How can a nanobody grip a mostly helical surface where greasy side chains lie among charged ones? Nonpolar groups gain from being buried, whereas arginines and glutamates are costly to strip of water unless they find a partner. The target that poses this problem is an NAD-dependent epimerase/dehydratase domain-containing protein from a Euryarchaeota archaeon.

Target sequence: MPRIIHIDGVVDEFRIALVDRLQRAGADLARDIAEADVTVGLGEGASGDIVVVPSDSPHGAAKLIVRVHDLIVPSGGGEWGTGILSGWVEGVKRGDIEDRPNNAKARHWVHVRDVVDALAILTMAEGDQIAKGTIDVCGRRAWAEQDVIEEIGLLWQRYLNAIHHSHTPESLSDVPSPVRASDVTHSNRPDLGPLHNALINASGEGWHPLVPMRTALMELIALSGG

Starting nanobody: EVQLVESGGGLVQAGGSLRLFCAASGFAFSEYFMAWLRQAPGKRREWVALILLYGYTKYADSVKDRFTISRDNAKNTVSLQMNSLKPEDTAIYFCARIDSNFNTLWGQGTQVTVSS

Computed backbone of the complex, before any changes:
Amino acid sequence: MPRIIHIDGVVDEFRIALVDRLQRAGADLARDIAEADVTVGLGEGASGDIVVVPSDSPHGAAKLIVRVHDLIVPSGGGEWGTGILSGWVEGVKRGDIEDRPNNAKARHWVHVRDVVDALAILTMAEGDQIAKGTIDVCGRRAWAEQDVIEEIGLLWQRYLNAIHHSHTPESLSDVPSPVRASDVTHSNRPDLGPLHNALINASGEGWHPLVPMRTALMELIALSGG
Amino acid sequence: EVQLVESGGGLVQAGGSLRLFCAASGFAFSEYFMAWLRQAPGKRREWVALILLYGYTKYADSVKDRFTISRDNAKNTVSLQMNSLKPEDTAIYFCARIDSNFNTLWGQGTQVTVSS
Repeated sequence: MPRIIHIDGVVDEFRIALVDRLQRAGADLARDIAEADVTVGLGEGASGDIVVVPSDSPHGAAKLIVRVHDLIVPSGGGEWGTGILSGWVEGVKRGDIEDRPNNAKARHWVHVRDVVDALAILTMAEGDQIAKGTIDVCGRRAWAEQDVIEEIGLLWQRYLNAIHHSHTPESLSDVPSPVRASDVTHSNRPDLGPLHNALINASGEGWHPLVPMRTALMELIALSGG
Repeated sequence: EVQLVESGGGLVQAGGSLRLFCAASGFAFSEYFMAWLRQAPGKRREWVALILLYGYTKYADSVKDRFTISRDNAKNTVSLQMNSLKPEDTAIYFCARIDSNFNTLWGQGTQVTVSS
């Protein structure tokens, strides 16, 4: 029998991604909450069997609370918070980077695809595999703000070159690899242990986000205003 | 050997429709962004439509709501559905592959001519 899921919350790009992923996992969506095997509430103030909220946003009653930090939704995240990255992309495009990034703090950027993959596993779990309590979700790696802005700048210049100059790669080996920000003096990464353990219990594999930061930044650059 | 082969171009009357296809081979197709570009006579090559790995799409303002890009990762194809064609859409249309460094490779192109 397909697992029947009721999803409540604003219809935004995050919800669209989650719905698509659940359907690919074999779920059916209920129109009536009374027919659902699992209810999923999305966004600030939501309630349900599973509630997913941005960062430390308030939530209603839930059996499982999933707090998603530093989420990248390339087509626009609404309340889910791609705003700082989008702002940096626009600033680089204009040559107008007036605010200095705070390199004393890092973020743990995670792509929406990785998050909805994990959420689908947690939502489709049955019996003893059902997770409860509070789980934090973010990327494993720390990214200093200055390093991300520098990477955006490099990718933007390559984008401009691609659209203006050549149909062949000008320098496949000459472009520096993205700078990986590992020097974080004040990492505030949430404990990913509960997420890792819940995913092992539900699927046999832990939390292993797959989308590289460079790919996410390329998507932001490509999708932001032309 | 990486190959991008465009097809489906031709002559069409203004207001008409045309569907372009691009067959890709020689690379891990599902791991690349794909795009359509065009070059009108005497003009620079310009981007038309972009499709990313996870289905996100972006269109040039001049074609938005008239053109639709899609991809089939099982068949290694990209298509461009062009509706409500205008004479200014006349151009050679190129399929393009975009790698992780924004390096772009495109094929030989297919001619689209829109008569008034």

Numbering is sequential along each chain rather than by an antibody scheme. Every structure and outcome here is a model's prediction, untested by experiment.

## Trial 1: L105S

Leu105, in the binder's CDR3 loop, makes no lasting contact with the target. Is binding impaired by L105S? Not at all; it is predicted to be enhanced, and the variant becomes the current lead.

Ser105 makes no lasting contact either, although the binder's Arg45 now meets the target's Ser166. Any benefit is probably indirect, perhaps a shift in how the loop sits.

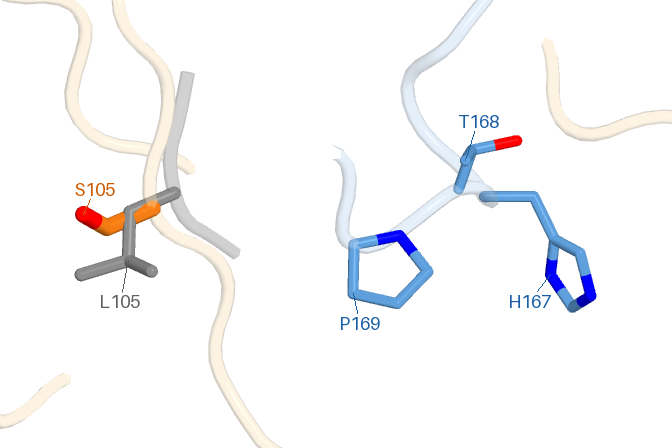
L105S near the target's His167, Thr168 and Pro169, with the old side chain gray, the new one orange and target residues blue. Each close-up shows one of several predicted models, with close polar atoms joined by dashes; the text goes by what most predictions agree on, which may be fewer bonds.

## Trial 2: F33W

Phe33, in CDR1, rests on the target's Met218 and Glu219. Weaker or stronger: the binder with F33W? Stronger, by prediction, so it takes over as the current lead.

Trp33 keeps those partners and reaches Ala222, suggesting that the larger ring covers more of this helix. The binder's Phe102 also gains the target's Ile221, while its Arg45 loses Ser166 and its Tyr54 loses His111 and Val211.

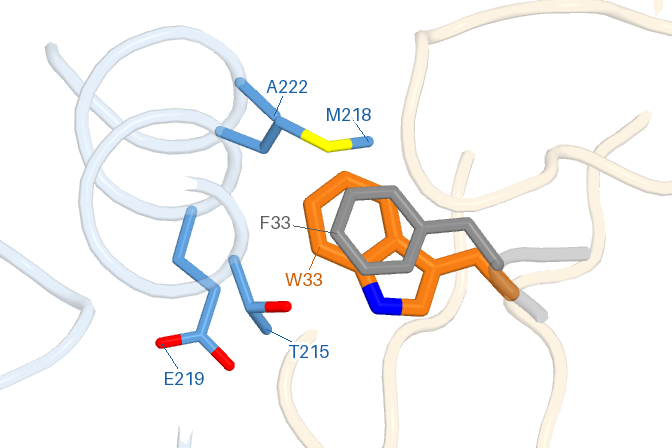
F33W beside the target's Thr215, Met218, Glu219 and Ala222.

## Trial 3: K58Y/F102M

Lys58, in CDR2, hydrogen-bonds to the target's backbone at Leu223 and Ser224. Phe102, in CDR3, nestles among the target's Leu155, Arg158, Tyr159, Met218 and Ile221. Any binding penalty from K58Y/F102M? Yes, a large predicted penalty, and the current lead stays.

The variant cannot be placed reliably on the target. Losing either lysine's hydrogen bonds or the rigid ring could be responsible.

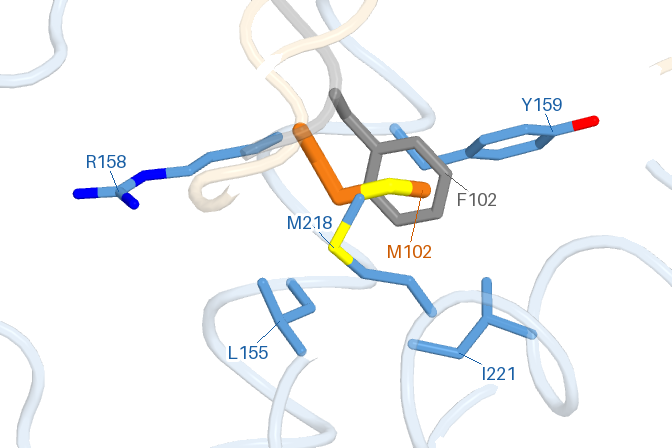
F102M among the target's Leu155, Arg158, Tyr159, Met218 and Ile221.

## Trial 4: Y54T/D99E

Tyr54, in CDR2, lies against the target's Arg113, and Asp99, in CDR3, only grazes the target's Met218. Suppose we introduce Y54T/D99E: what happens to binding? Predicted binding drops sharply, so neither substitution is kept.

No trustworthy complex emerges. One change removes a ring and the other lengthens an acid, and this pair alone cannot separate their effects.

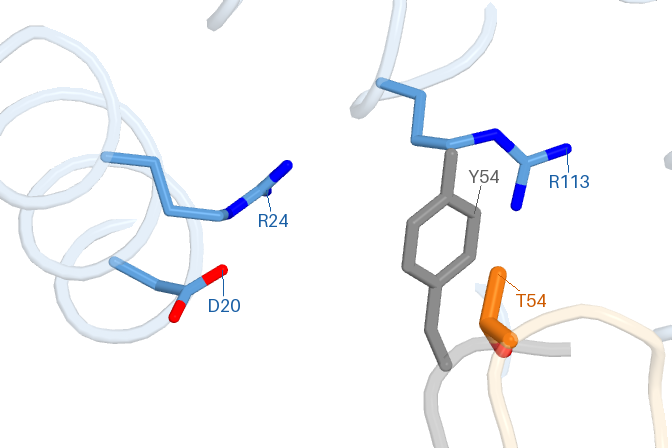
Y54T near the target's Asp20, Arg24 and Arg113.

## Trial 5: Y54T

Here only Tyr54, the binder's contact with the target's Arg113, changes. What consequence does Y54T have for binding? It is computed to become far weaker, and the tyrosine stays.

Again the binder finds no convincing position, so Y54T suffices to cause a collapse without D99E. An aromatic ring offers arginine a broad, electron-rich face, which a short threonine probably cannot replace.

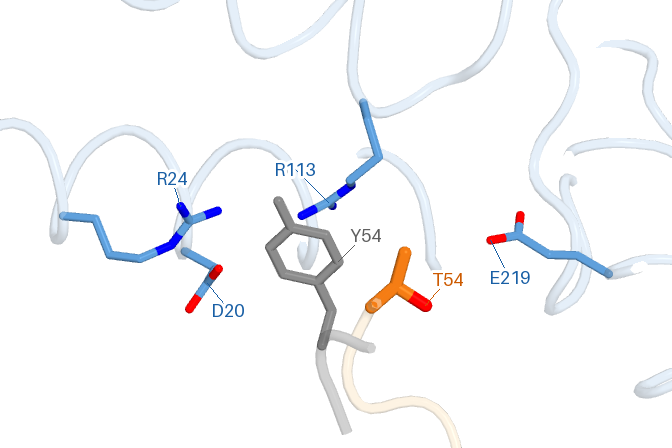
Y54T with the target's Asp20, Arg24, Arg113 and Glu219.

## Trial 6: D99E/F102H

The binder's Asp99 skims the target's Met218, while its Phe102 occupies the largely nonpolar patch around Leu155 and Tyr159. Is binding impaired by D99E/F102H? Yes, severely in the prediction, and the current lead stands.

The binding geometry is left uncertain. Histidine keeps a ring but is smaller and more polar, plausibly a poor match for this patch. D99E may also contribute.

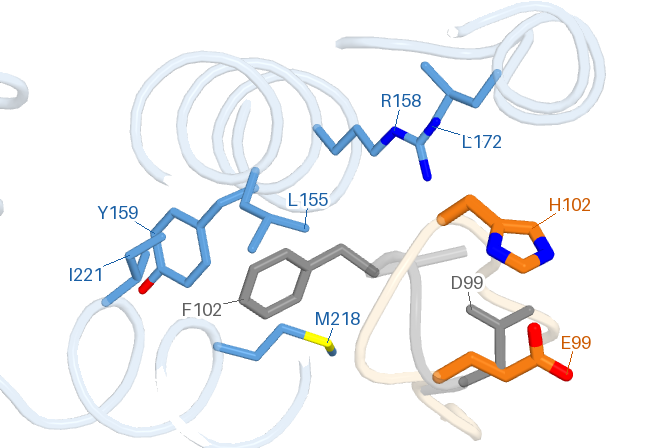
F102H/D99E laid onto the earlier design's pose, with the target's Leu155, Arg158, Tyr159, Leu172, Met218 and Ile221.

## Trial 7: L50V/N101L/F102I

Leu50, in CDR2, brushes the target's Ala222. Asn101, in CDR3, hydrogen-bonds to the target's Arg158 and Arg214, beside Phe102 in its patch. Weaker or stronger: the binder with L50V/N101L/F102I? Much weaker, as modelled, and all three are dropped.

With no dependable complex to inspect, blame is hard to assign. Still, the variants with methionine, histidine or isoleucine at 102 all fare badly, hinting that the patch prefers a six-membered aromatic ring.

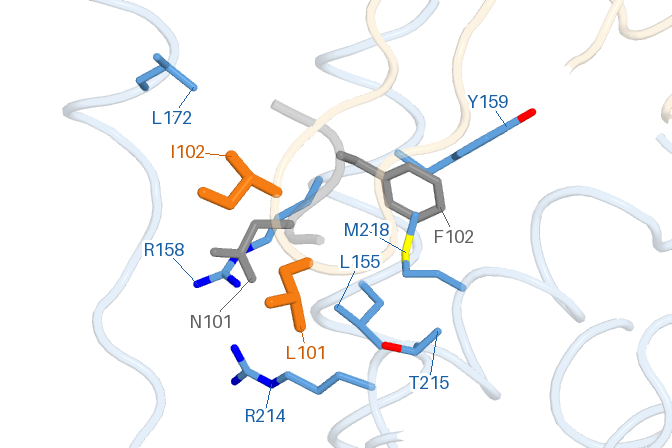
F102I/N101L with the target's Leu155, Arg158, Tyr159, Leu172, Arg214, Thr215 and Met218.

## Trial 8: L50N/S100M/T104A

These binder positions have only glancing contact with the target: Leu50 with Ala222, and in CDR3, Ser100 with Arg214 and Met218, and Thr104 with Ala162 and Pro169. Any binding penalty from L50N/S100M/T104A? None; the prediction is a gain, making this the current lead.

Asn50 hydrogen-bonds to the target's Tyr159 and the backbone of Ala222. Met100 settles on Thr215 and Met218, and Ala104 on Ala162. The binder's Leu37, Trp47 and Leu52 also gain contact with Ile163, Gly226 and Ala222, respectively. The fit seems closer overall, though no single substitution can claim the credit.

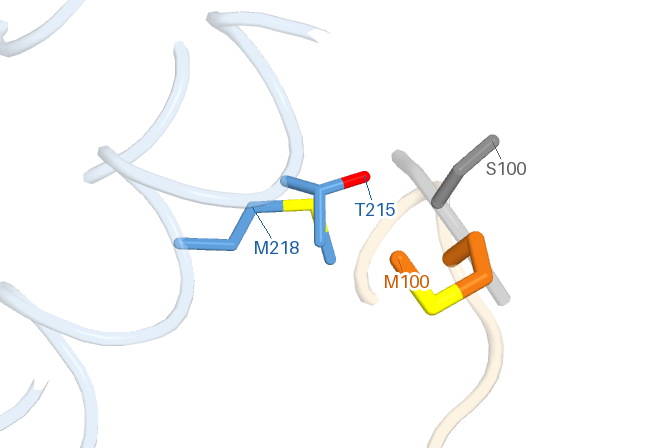
S100M beside the target's Thr215 and Met218.

## Trial 9: N50Y/F102Y

The binder's Asn50 links the target's Tyr159 and Ala222, and its Phe102 contacts the patch that includes Ile221. If we introduce N50Y/F102Y, what happens to binding? It decreases in the model, and the current lead is retained.

Tyr50 preserves both hydrogen bonds. Tyr102 adds one to the backbone of the target's Met218 but loses Ile221. Despite some new contacts elsewhere, those just gained by the binder's Leu37, Trp47 and Leu52 disappear. Extra hydrogen bonds apparently do not make up for the lost packing.

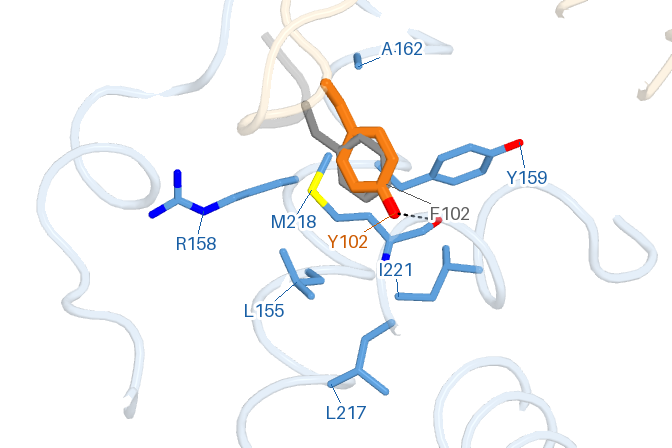
F102Y among the target's Leu155, Arg158, Tyr159, Ala162, Leu217, Met218 and Ile221.

## Trial 10: N50Y

Now only the binder's Asn50, partner to the target's Tyr159 and Ala222, is replaced. What consequence does N50Y have for binding? Predicted binding becomes far weaker, so asparagine stays.

Tyr50 bonds to Tyr159 but not Ala222, and the binder's Leu37, Trp47 and Leu52 again lose those contacts. The bulky ring probably props the surfaces apart. Since the double substitution suffers less, F102Y appears to soften the damage, though it is never tried alone.

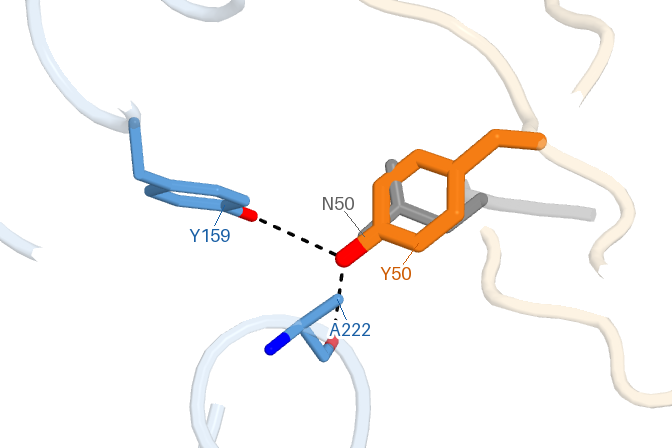
N50Y beside the target's Tyr159 and Ala222.

## Trial 11: Y54V/Y56H

In CDR2, Tyr54 meets the target's Arg113, while Tyr56 hydrogen-bonds to the target's Glu13 and leans on Pro74 and Leu223. Is binding impaired by Y54V/Y56H? Yes, the computed loss is large, and both tyrosines remain.

No credible docking results. Valine resembles threonine in shape, so the change at 54 might explain this by itself, leaving the effect of Y56H unknown.

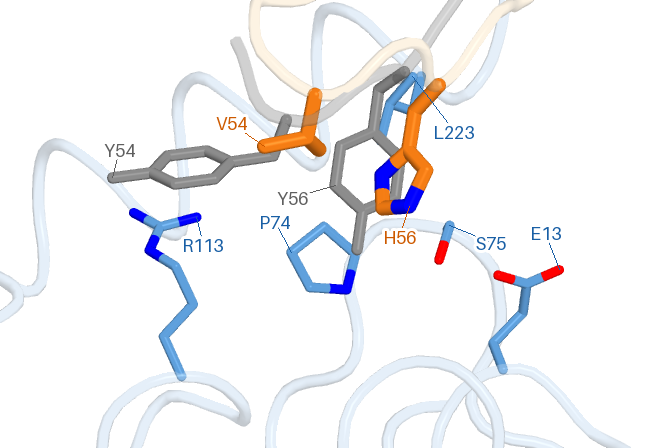
Y56H/Y54V with the target's Glu13, Pro74, Ser75, Arg113 and Leu223.

## Trial 12: Y54A/K58R

The binder's Tyr54 rests on the target's Arg113, and its Lys58 now lies along Leu223 and Gly225, bonding to the latter's backbone. Weaker or stronger: the binder with Y54A/K58R? Far weaker, the model predicts, leaving the current lead in place.

Ala54 has no persistent contact, whereas Arg58 still finds backbone hydrogen bonds, at Leu223 and Ser224. The missing ring is therefore the likelier cause.

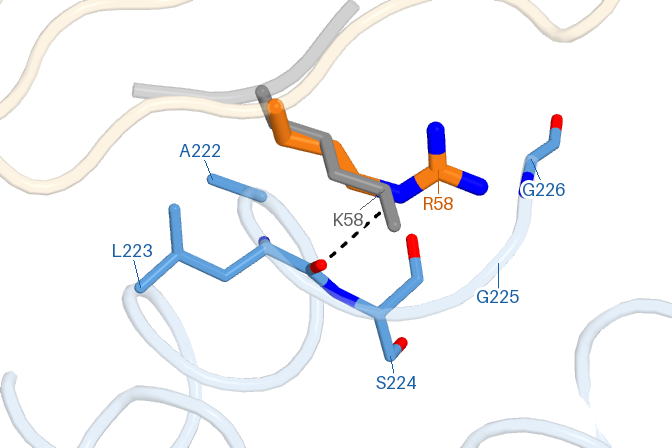
K58R beside the target's Ala222, Leu223, Ser224, Gly225 and Gly226.

## Trial 13: M100D/A104L

The binder's Met100 sits on the target's Thr215 and Met218, and its Ala104 on Ala162. Any binding penalty from M100D/A104L? No, there is a predicted bonus, and the variant becomes the current lead.

Leu104 extends to the target's Ile163, and the binder's Asn101 picks up packing against Arg158. Asp100 only grazes Arg214 and Met218, so methionine's packing seems dispensable. Leucine's added nonpolar surface or aspartate's charge near an arginine could explain the gain.

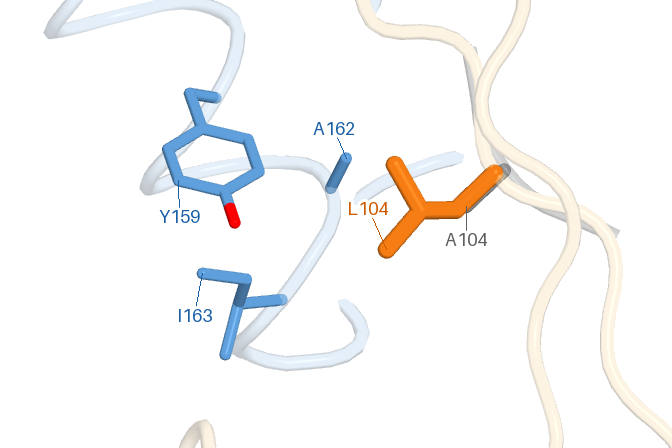
A104L beside the target's Tyr159, Ala162 and Ile163.

## Trial 14: Y59Q/N101W

Tyr59, in CDR2, scarcely reaches the target's Gly226, and the binder's Asn101 lies against Arg158. Suppose we introduce Y59Q/N101W: what happens to binding? It is expected to increase, and both substitutions join the current lead.

Gln59 makes no lasting contact. Trp101 spreads across the target's Leu155, Arg158, Pro178 and Arg214, while its backbone hydrogen-bonds to Arg158. A broad ring suits this mix of nonpolar and arginine side chains, making N101W the likelier contributor, although it is not tested separately.

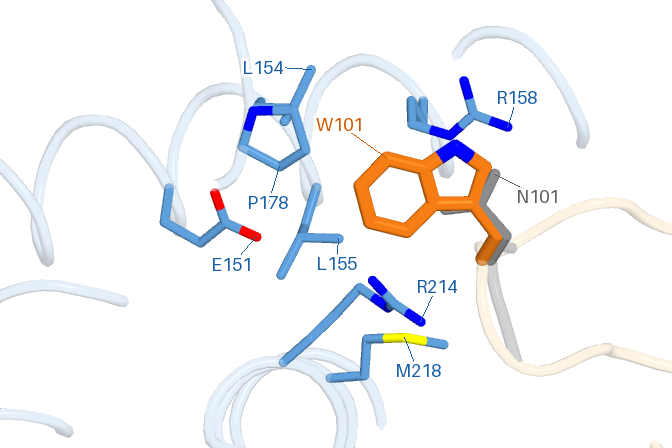
N101W among the target's Glu151, Leu154, Leu155, Arg158, Pro178, Arg214 and Met218.

## The resulting design

The best design overall carries F33W/L50N/Y59Q/S100D/N101W/T104L/L105S. It is predicted to bind far better than the starting nanobody, with a confidently modelled interface.

Final sequence: EVQLVESGGGLVQAGGSLRLFCAASGFAFSEYWMAWLRQAPGKRREWVANILLYGYTKQADSVKDRFTISRDNAKNTVSLQMNSLKPEDTAIYFCARIDDWFNLSWGQGTQVTVSS

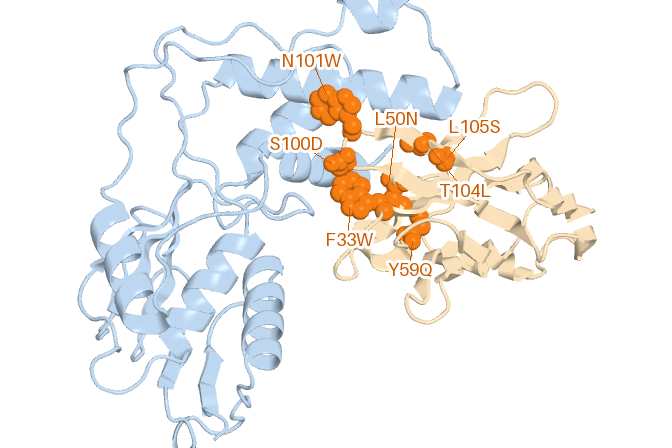
The whole final complex, with the target pale blue, the binder pale orange and side chains that differ from the start as orange spheres.

## What this target wants

The predictions favor aromatic side chains over the target's nonpolar patches and arginines. The binder's Trp33 covers Met218 to Ala222, its Phe102 sits among Leu155, Tyr159 and Ile221, and its Tyr54 meets Arg113. The value of Trp33 and Tyr54 is supported by single substitutions. Trp101 between the target's Arg158 and Arg214, and Leu104 against Ala162 and Ile163, are favored in combination with other changes.

Polar groups appear to work best where they fit compactly and find partners, as the binder's Asn50 does with the target's Tyr159 and Ala222 backbone. At the edge, the binder's Tyr56 bonds to Glu13, and its Leu52 and Lys58 flank Leu223.

The predictions argue against small side chains at binder position 54 and a bulky tyrosine at 50. They also advise caution about replacing Phe102 with methionine, histidine or isoleucine, though those changes always come with others.